# Side-chain requirements of a helical minibinder against a peptidyl-prolyl isomerase

The target is a peptidyl-prolyl cis-trans isomerase, or possibly one domain of it, an enzyme that interconverts the cis and trans forms of peptide bonds preceding proline. The site consists mostly of loops, together with part of a strand and a short helical stretch. The binder is a 74-residue miniprotein that meets this surface with two helices.

Target sequence: MFRGSWLVNSTAIIHTSVGDITVELFTEKMPITAGNFIRLAEEGFYNGLHFHRVIKDFMIQFGCPHSKDPSHPAAGTGQSPHGRIQDEHPEDAQFSNEPGTLSMANTGQPNSGGCQFFINTVHNHYLDWFSPGPSKHPVFGKVIDGMDVVSSIGNCATAPGDRPLEPIQVTSIEVEVAE

Starting binder sequence: EEEEEEEEDEEEELARIVKNFRIQLPIIFKAFIQRLEYLIKKGKSPDEIKKFIVDFIDFLAEFFEEFKKKLEKQ

Modelled complex:
């Protein structure tokens, strides 16, 4: 009981304009990446932002501060107010980019994760940091409820640049930190 | 009924294999180009750039081999 209580992962409810997505955050094994998400969520950084890149049968991407205006031409290029975080690649926590997992977006440069993340809608195993390919995206959480909402977003109509035609907003993210 | 159901399962599996390949290949190449442009912009040595390209070619060979094996099992 004593040791188990401080090893429990956190959870969050992502309140979107099309429904709620409840996620488990891997705070025990991915403290840098999951902690960064929690910090930004608790600061209200994500409030009012929109999903800005959706690719059917791949993933849905969120977290750009420019996406507060869903038609902003620079959505996808915004940066975290706290800068970049290191690539978190723990050998004892090789979480594959399975459907429903939350994974850290980057610019293709080492240690370039900041505020953007994506939710996988298929198994994107070539994105795994422990796979031999060029894409290295650490998984820091997973959907535990609301996968139907994720799927609905993943199937939305998009414009050039993979922008949802109808804006999909995250109104707030409610974090429940494990005690 | 069993022959029709088994044929549908094979068709669904083939479609999933092909779809995954269609989606992953462009993503893999985009990631490669982004990283290559980063290395050039940072002025990395010709040897470092060559190693990165060679490593990517080796990865592609494995990627195509995996796809081929999945098709052969179909």
């Amino acid at each position: 009981m004593f040791r188990g209580s401080w090893l429990v992962n956190s959870t969050a409810i992502i309140h979107t304009s099309v429904g709620d997505i409840t996620v488990e955050l891997f705070t025990e094994k991915m403290p840098i990446t999951a902690g960064n998400f929690i910090r930004l969520a608790e600061e209200g950084f994500y409030n009012g932002l929109h999903f800005h890149r959706v690719i059917k049968d791949f993933m849905i991407q969120f977290g750009c501060p420019h996406s507060k205006d869903p038609s902003h031409p620079a959505a996808g290029t915004g940066q975290s107010p706290h800068g970049r975080i290191q690539d978190e690649h723990p050998e004892d926590a090789q979480f594959s980019n399975e459907p429903g997992t939350l994974s850290m977006a980057n610019t293709g440069q080492p240690n370039s994760g900041g505020c953007q993340f994506f939710i996988n809608t298929v198994h994107n195993h070539y994105l795994d940091w422990f796979s031999p390919g060029p894409s290295k995206h650490p998984v820091f959480g997973k959907v535990i409820d609301g996968m139907d909402v994720v799927s609905s977003i993943g199937n939305c109509a998009t414009a050039p640049g993979d922008r949802p035609l109808e804006p999909i907003q995250v109104t707030s993210i409610e974090v429940e930190v494990a005690e | 009924e069993e022959e029709e159901e088994e044929e549908e399962d094979e068709e669904e599996e083939l479609a999933r294999i092909v779809k995954n390949f269609r989606i992953q290949l462009p993503i893999i190449f985009k990631a490669f180009i982004q990283r290559l442009e980063y290395l050039i912009k940072k002025g990395k040595s010709p040897d470092e750039i060559k190693k990165f390209i060679v490593d990517f070619i080796d990865f592609l060979a494995e990627f195509f081999e995996e796809f081929k094996k999945k098709l052969e099992k179909q």

In the starting design, binder helix 1 runs from target D57 and F58, past P134 and S135, to the loop bearing Q109 and P110. Helix 2 sets phenylalanines against target Y126 and the loop from P132 to P134. All structures are computed, and the effect of each swap is inferred from a model's assessment of the interface rather than measured. Each variant is made from, and compared with, the best design so far, called the parent.

## The helix 2 edge and the middle of helix 1

E66D shortens an acidic side chain on binder helix 2 that only grazes target Y126. Predicted binding is essentially unchanged, and the parent is retained. D66 forms a hydrogen bond to Y126, but such a bond at the edge of an interface may be worth little more than the bonds to water it replaces.

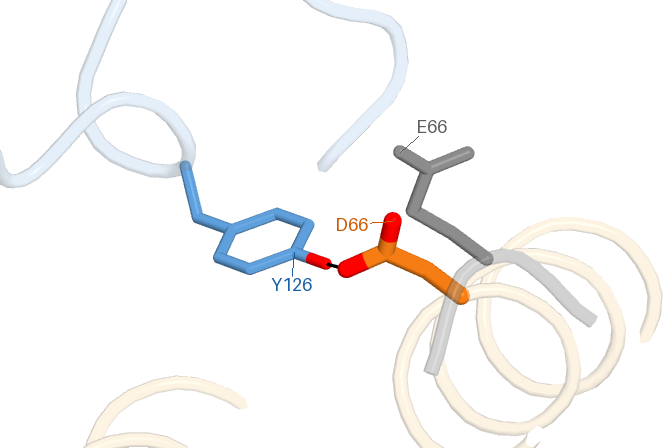
The E66D swap beside target Y126, with the old side chain in gray, the new one in orange and the target in blue. Dashes in these pictures mark polar contacts in a single prediction; the description keeps to bonds found in a majority of the models.

I27V+Q34N trims two residues of helix 1: I27, which rests on target F58, and Q34, which brushes target T107 and G108. Predicted affinity rises, and this variant becomes the parent. V27 keeps the contact with F58, while N34 hydrogen-bonds to the backbone of T107. The shorter amide may be better placed to meet that loop, although neither swap can be credited separately.

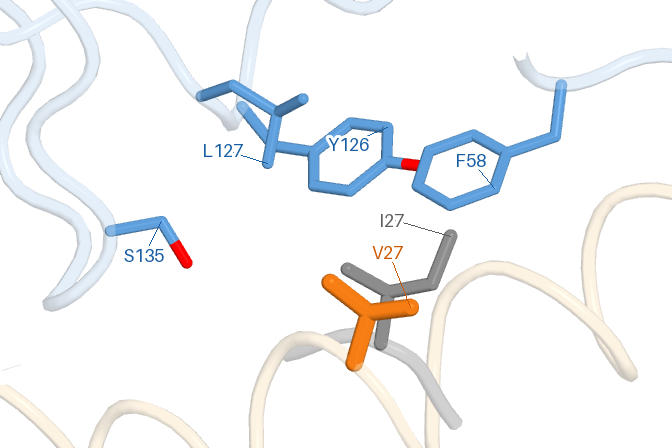
The I27V swap among target F58, Y126, L127 and S135.

## The nonpolar face of helix 1 and its neighbours

Y38V+F52M removes an aromatic ring from each binder helix. Y38 lies against target Q109 and P110, whereas F52 makes only marginal contact with target P134. The pair is predicted to be deleterious and is dropped. The model cannot place this variant with confidence, so its contacts are unknown. Loss of the tyrosine ring is a plausible cause, but the methionine may also contribute.

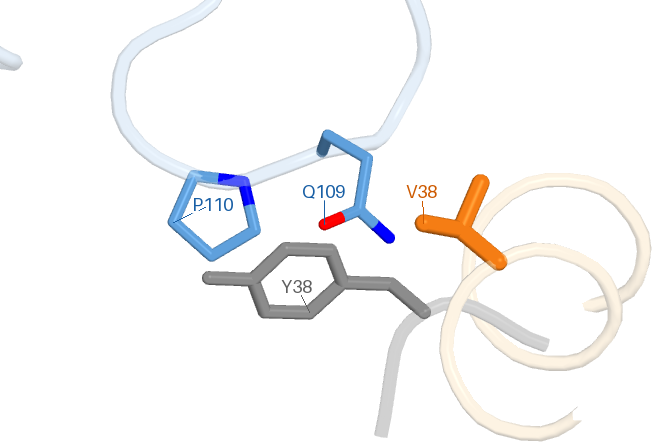
The Y38V swap next to target Q109 and P110.

I23K puts a charge on helix 1 where the parent's isoleucine nestles against target I55, D57 and F58. Predicted affinity falls sharply, so I23 stays. No reliable bound arrangement emerges. Although lysine could in principle pair with D57, the cost of holding its charge against the nonpolar I55 and F58 probably dominates.

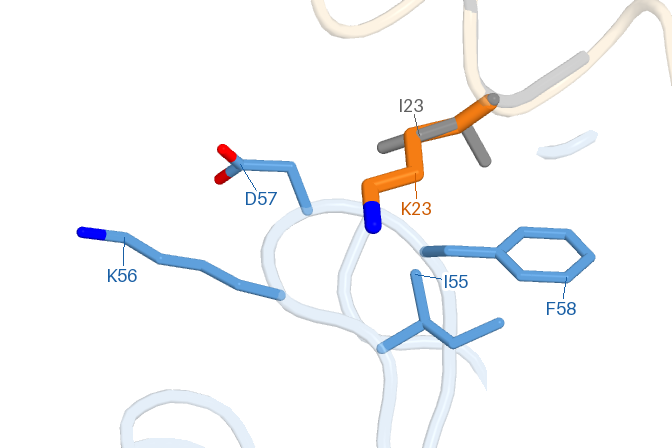
The I23K variant laid onto the parent's pose, with target I55, K56, D57 and F58.

I28V takes one carbon from a helix 1 side chain that contacts target Y126 and P134. The swap is predicted to be neutral and is not kept. V28 only skims Y126, P134 and S135, and elsewhere binder E66 gains a hydrogen bond to target H125. Either the lost packing matters little or the new bond offsets it.

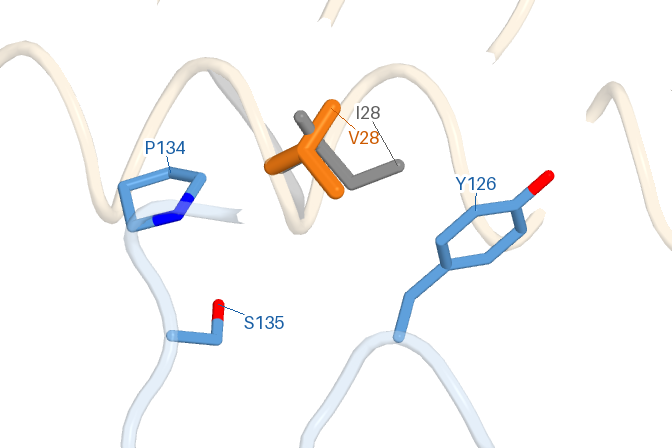
The I28V swap near target Y126, P134 and S135.

V27A cuts the binder valine that sits on target F58 down to a methyl side chain. The predicted effect is strongly negative, and the parent keeps its valine. The variant has no dependable placement on the target. Since both isoleucine and valine reach F58, alanine is probably too short, leaving a gap in the middle of the interface.

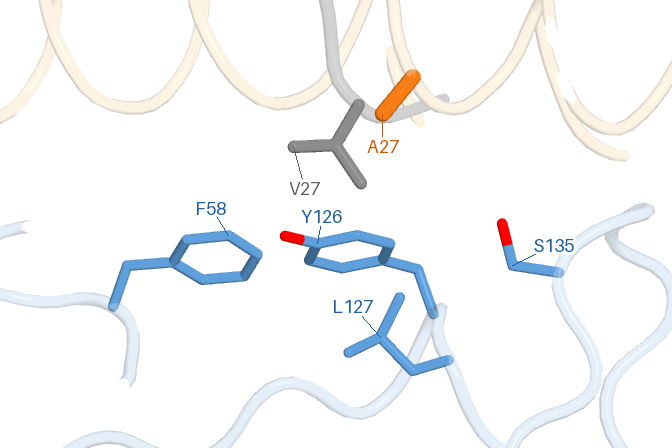
The V27A swap with target F58, Y126, L127 and S135.

A31V enlarges a helix 1 residue that fits against target P134 and S135. Predicted binding is greatly reduced, and the swap is discarded. The modelled complex is too uncertain to show new contacts. A likely explanation is that the helix approaches this loop too closely to accommodate a branched side chain.

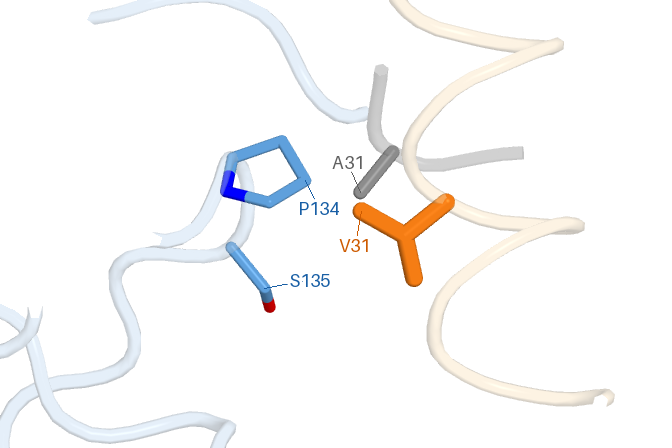
The A31V swap facing target P134 and S135.

Y38K replaces the binder ring that covers target Q109 and P110 with a flexible, charged chain. It is predicted to be strongly deleterious, and Y38 is retained. As with the variant containing Y38V, the binder's position is poorly defined, but here the loss belongs to position 38 alone. Aromatic rings stack well on proline, and neither lysine nor valine is likely to reproduce that flat contact.

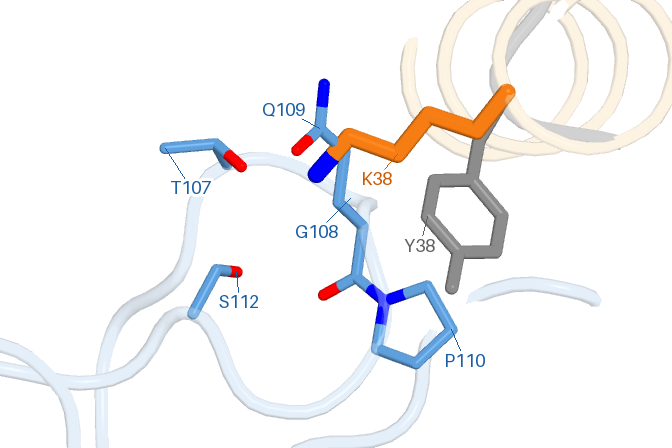
The Y38K variant laid onto the parent's pose, with target T107, G108, Q109, P110 and S112.

## Around target Y126 and P134

Q24M exchanges a polar side chain on helix 1 for a nonpolar one of similar length. The glutamine, hydrogen-bonded to target N124 in the starting design, leans on target Y126 in the parent. Predicted binding is improved, and M24 is carried forward. The methionine touches both F58 and Y126 of the target, while binder I28 loses its contact with Y126. A flexible thioether probably suits the space between these aromatic rings better than an amide does.

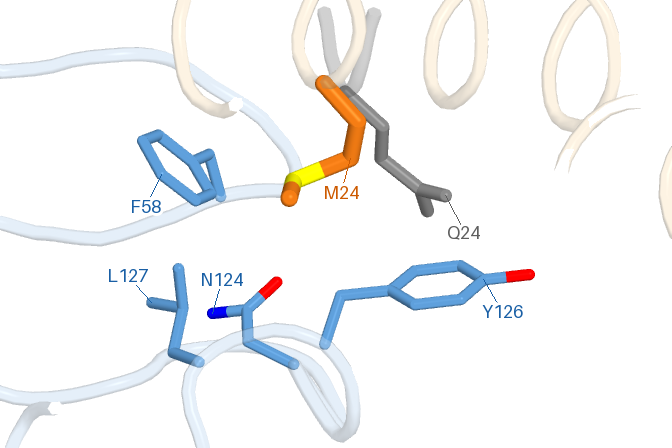
The Q24M swap amid target F58, N124, Y126 and L127.

Y38E+F59T alters both helices. Binder Y38 covers target Q109 and P110, and binder F59 spans target Y126, P132, G133 and P134. Predicted affinity falls steeply, and neither swap is adopted. The model offers no trustworthy complex. The Y38K result suggests that losing the tyrosine could be enough, so the cost of the small, polar T59 cannot be separated out.

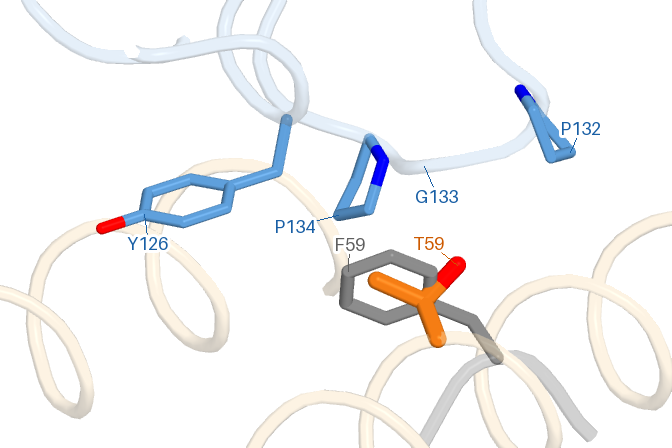
The F59T swap against target Y126, P132, G133 and P134.

F32E introduces an acid in place of a helix 1 phenylalanine that abuts target P134. The predicted effect is negative, leaving the parent as it is. E32 still reaches P134, but a carboxylate is presumably a poorer partner for the proline ring and is costly to shield from water. A contact can thus persist while its chemistry becomes less favorable.

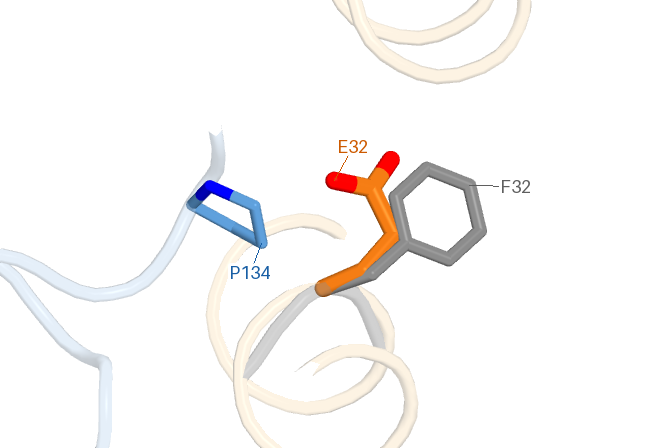
The F32E swap beside target P134.

I28V recurs in the parent that carries M24, where binder I28 only lightly touches target P134 and S135. Predicted binding is about unchanged, and isoleucine remains. V28 now settles against P134. The swap has loosened contacts in one background and tightened them in another without a clear effect, which suggests that the extra carbon matters little.

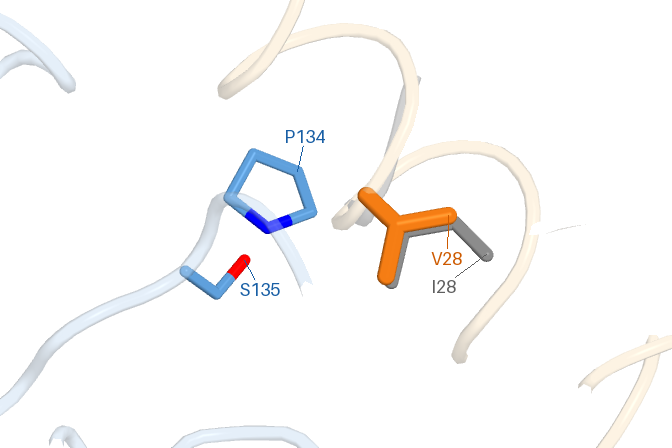
The I28V swap with target P134 and S135.

## The polar rim at target D57

K19R keeps the positive charge of a helix 1 residue that forms a salt bridge with target D57. The swap is predicted to be beneficial and enters the parent. R19 preserves the salt bridge and also lies along D57, although it comes near the like charge of target K56. The broader contact offered by arginine appears to outweigh that repulsion.

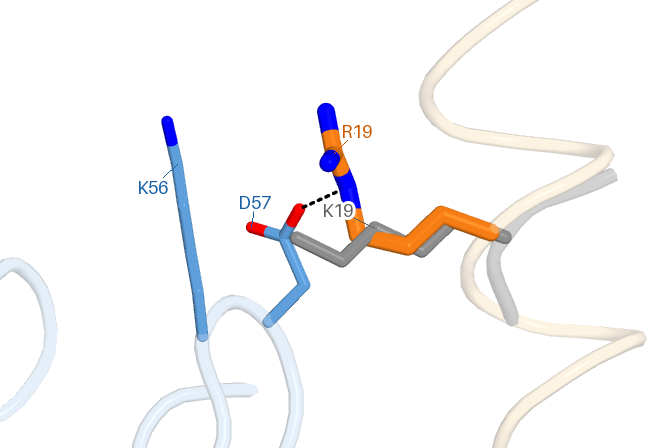
The K19R swap near target K56 and D57.

N20R lengthens the neighbouring binder residue, which scarcely reaches target D57, and gives it a charge. The predicted effect is positive, making this variant the parent. R20 hydrogen-bonds to the backbone of D57 and to target N124, and rests against D57 and target V122. Its length and multiple hydrogen-bond donors probably let it bridge two loops that asparagine cannot span.

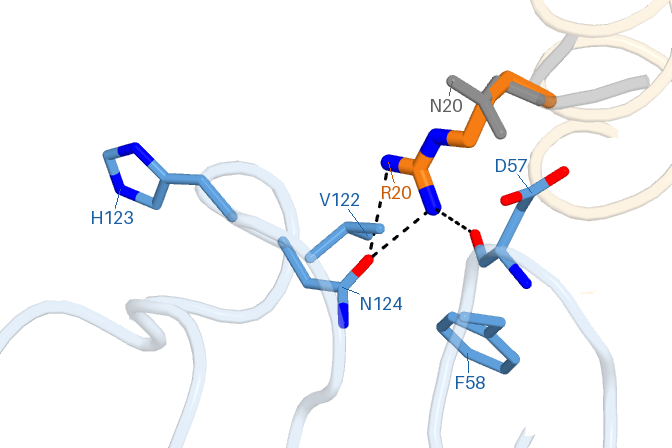
The N20R swap among target D57, F58, V122, H123 and N124.

## From target I55 to the P134 loop

I23H+F59Y adds polarity at two nonpolar binder positions. I23 sits on target I55 and F58, and F59 on target Y126 and the P132 to P134 loop. Predicted binding is much reduced, and the parent stands. H23 keeps I55 but loses F58, while Y59 keeps the loop but loses Y126. Binder R19 and R20 also cease to press against target D57, although R20 gains a hydrogen bond to the backbone of target H123 and binder I28 gains contact with P134. Poorer coverage of the target's aromatic rings may explain the loss, and I23K makes position 23 a suspect, but neither swap is isolated.

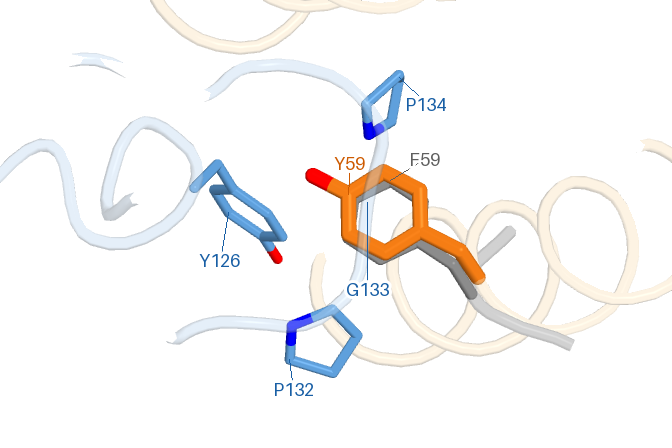
The F59Y swap with target Y126, P132, G133 and P134.

F52Y adds a hydroxyl to a helix 2 ring that has no consistent target contact in the parent. Predicted affinity stays roughly level, and the swap is not taken up. Y52 makes only glancing contact with target P134, so the position is probably too peripheral for this modest change to matter.

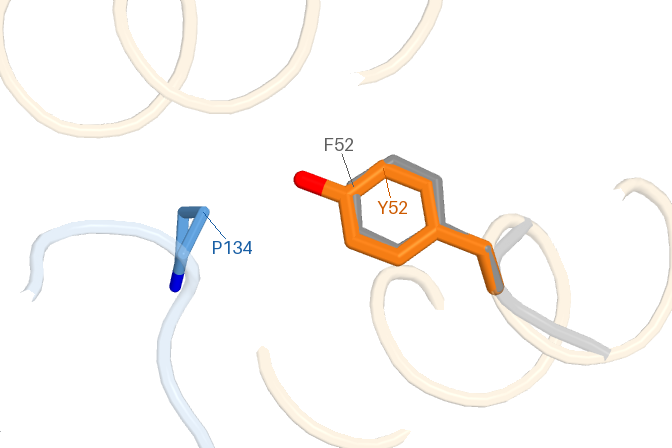
The F52Y swap near target P134.

R19Y+A31S replaces the binder arginine paired with target D57 and the alanine tucked against target P134 and S135. Together the swaps are predicted to be deleterious, and both are set aside. Y19 contacts target K56 and D57 and hydrogen-bonds to the K56 backbone, but the salt bridge is gone. S31 keeps the alanine's contacts and adds a hydrogen bond to S135. The new bonds may fail to repay the lost charge pair, the burial of a hydroxyl in a tight space, or both.

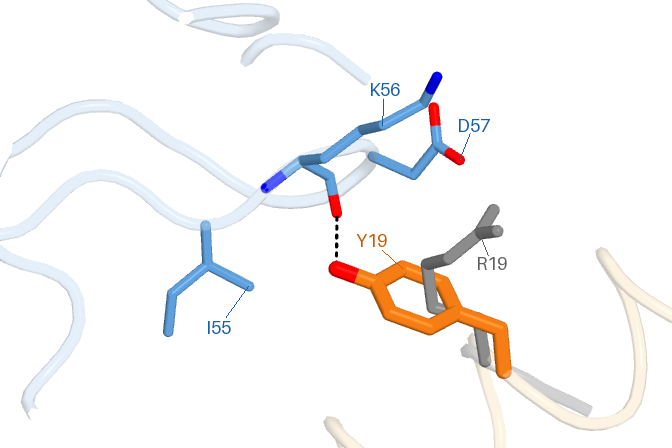
The R19Y swap beside target I55, K56 and D57.

## The interface as a whole

The best design carries K19R+N20R+Q24M+I27V+Q34N. Its predicted binding is greatly improved over the start, and its interface is modelled with confidence.

Final binder sequence: EEEEEEEEDEEEELARIVRRFRIMLPVIFKAFINRLEYLIKKGKSPDEIKKFIVDFIDFLAEFFEEFKKKLEKQ

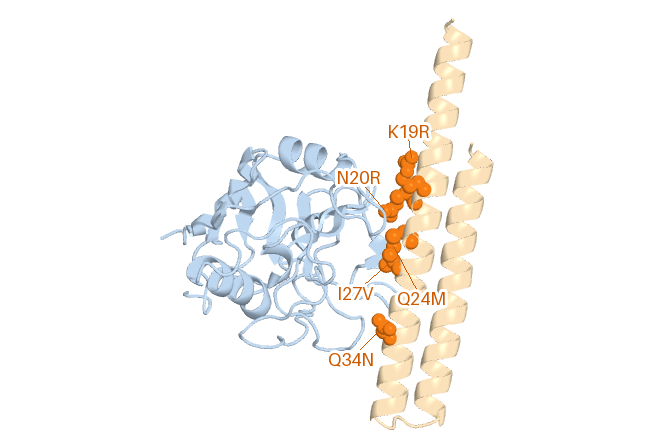
The final complex, with the target in pale blue, the binder in pale orange and the side chains that differ from the start as orange spheres.

The predictions favor a nonpolar centre over target I55, F58 and Y126, supplied by isoleucine at binder position 23, methionine at 24 and a branched residue such as valine at 27. Against the target's P134 loop, they favor a small alanine at 31 and a phenylalanine at 32. Binder F56, F59 and F63 complete the cover of that loop and Y126, though none is tested alone. At the target's P110 loop, the preference is for an aromatic ring at 38, accompanied in the best design by an asparagine at 34 that bonds to the target backbone. At the polar rim, arginines at 19 and 20 engage target D57 and reach across to N124.

The conservative swaps at binder positions 28, 52 and 66 make little predicted difference. The predictions disfavor burying a charge at 23, shrinking 27 to alanine, adding bulk at 31 and trading the rings at 32 or 38 for charged side chains. Overall, they favor close nonpolar fit at the centre, with charges and hydrogen bonds kept to the surrounding loops.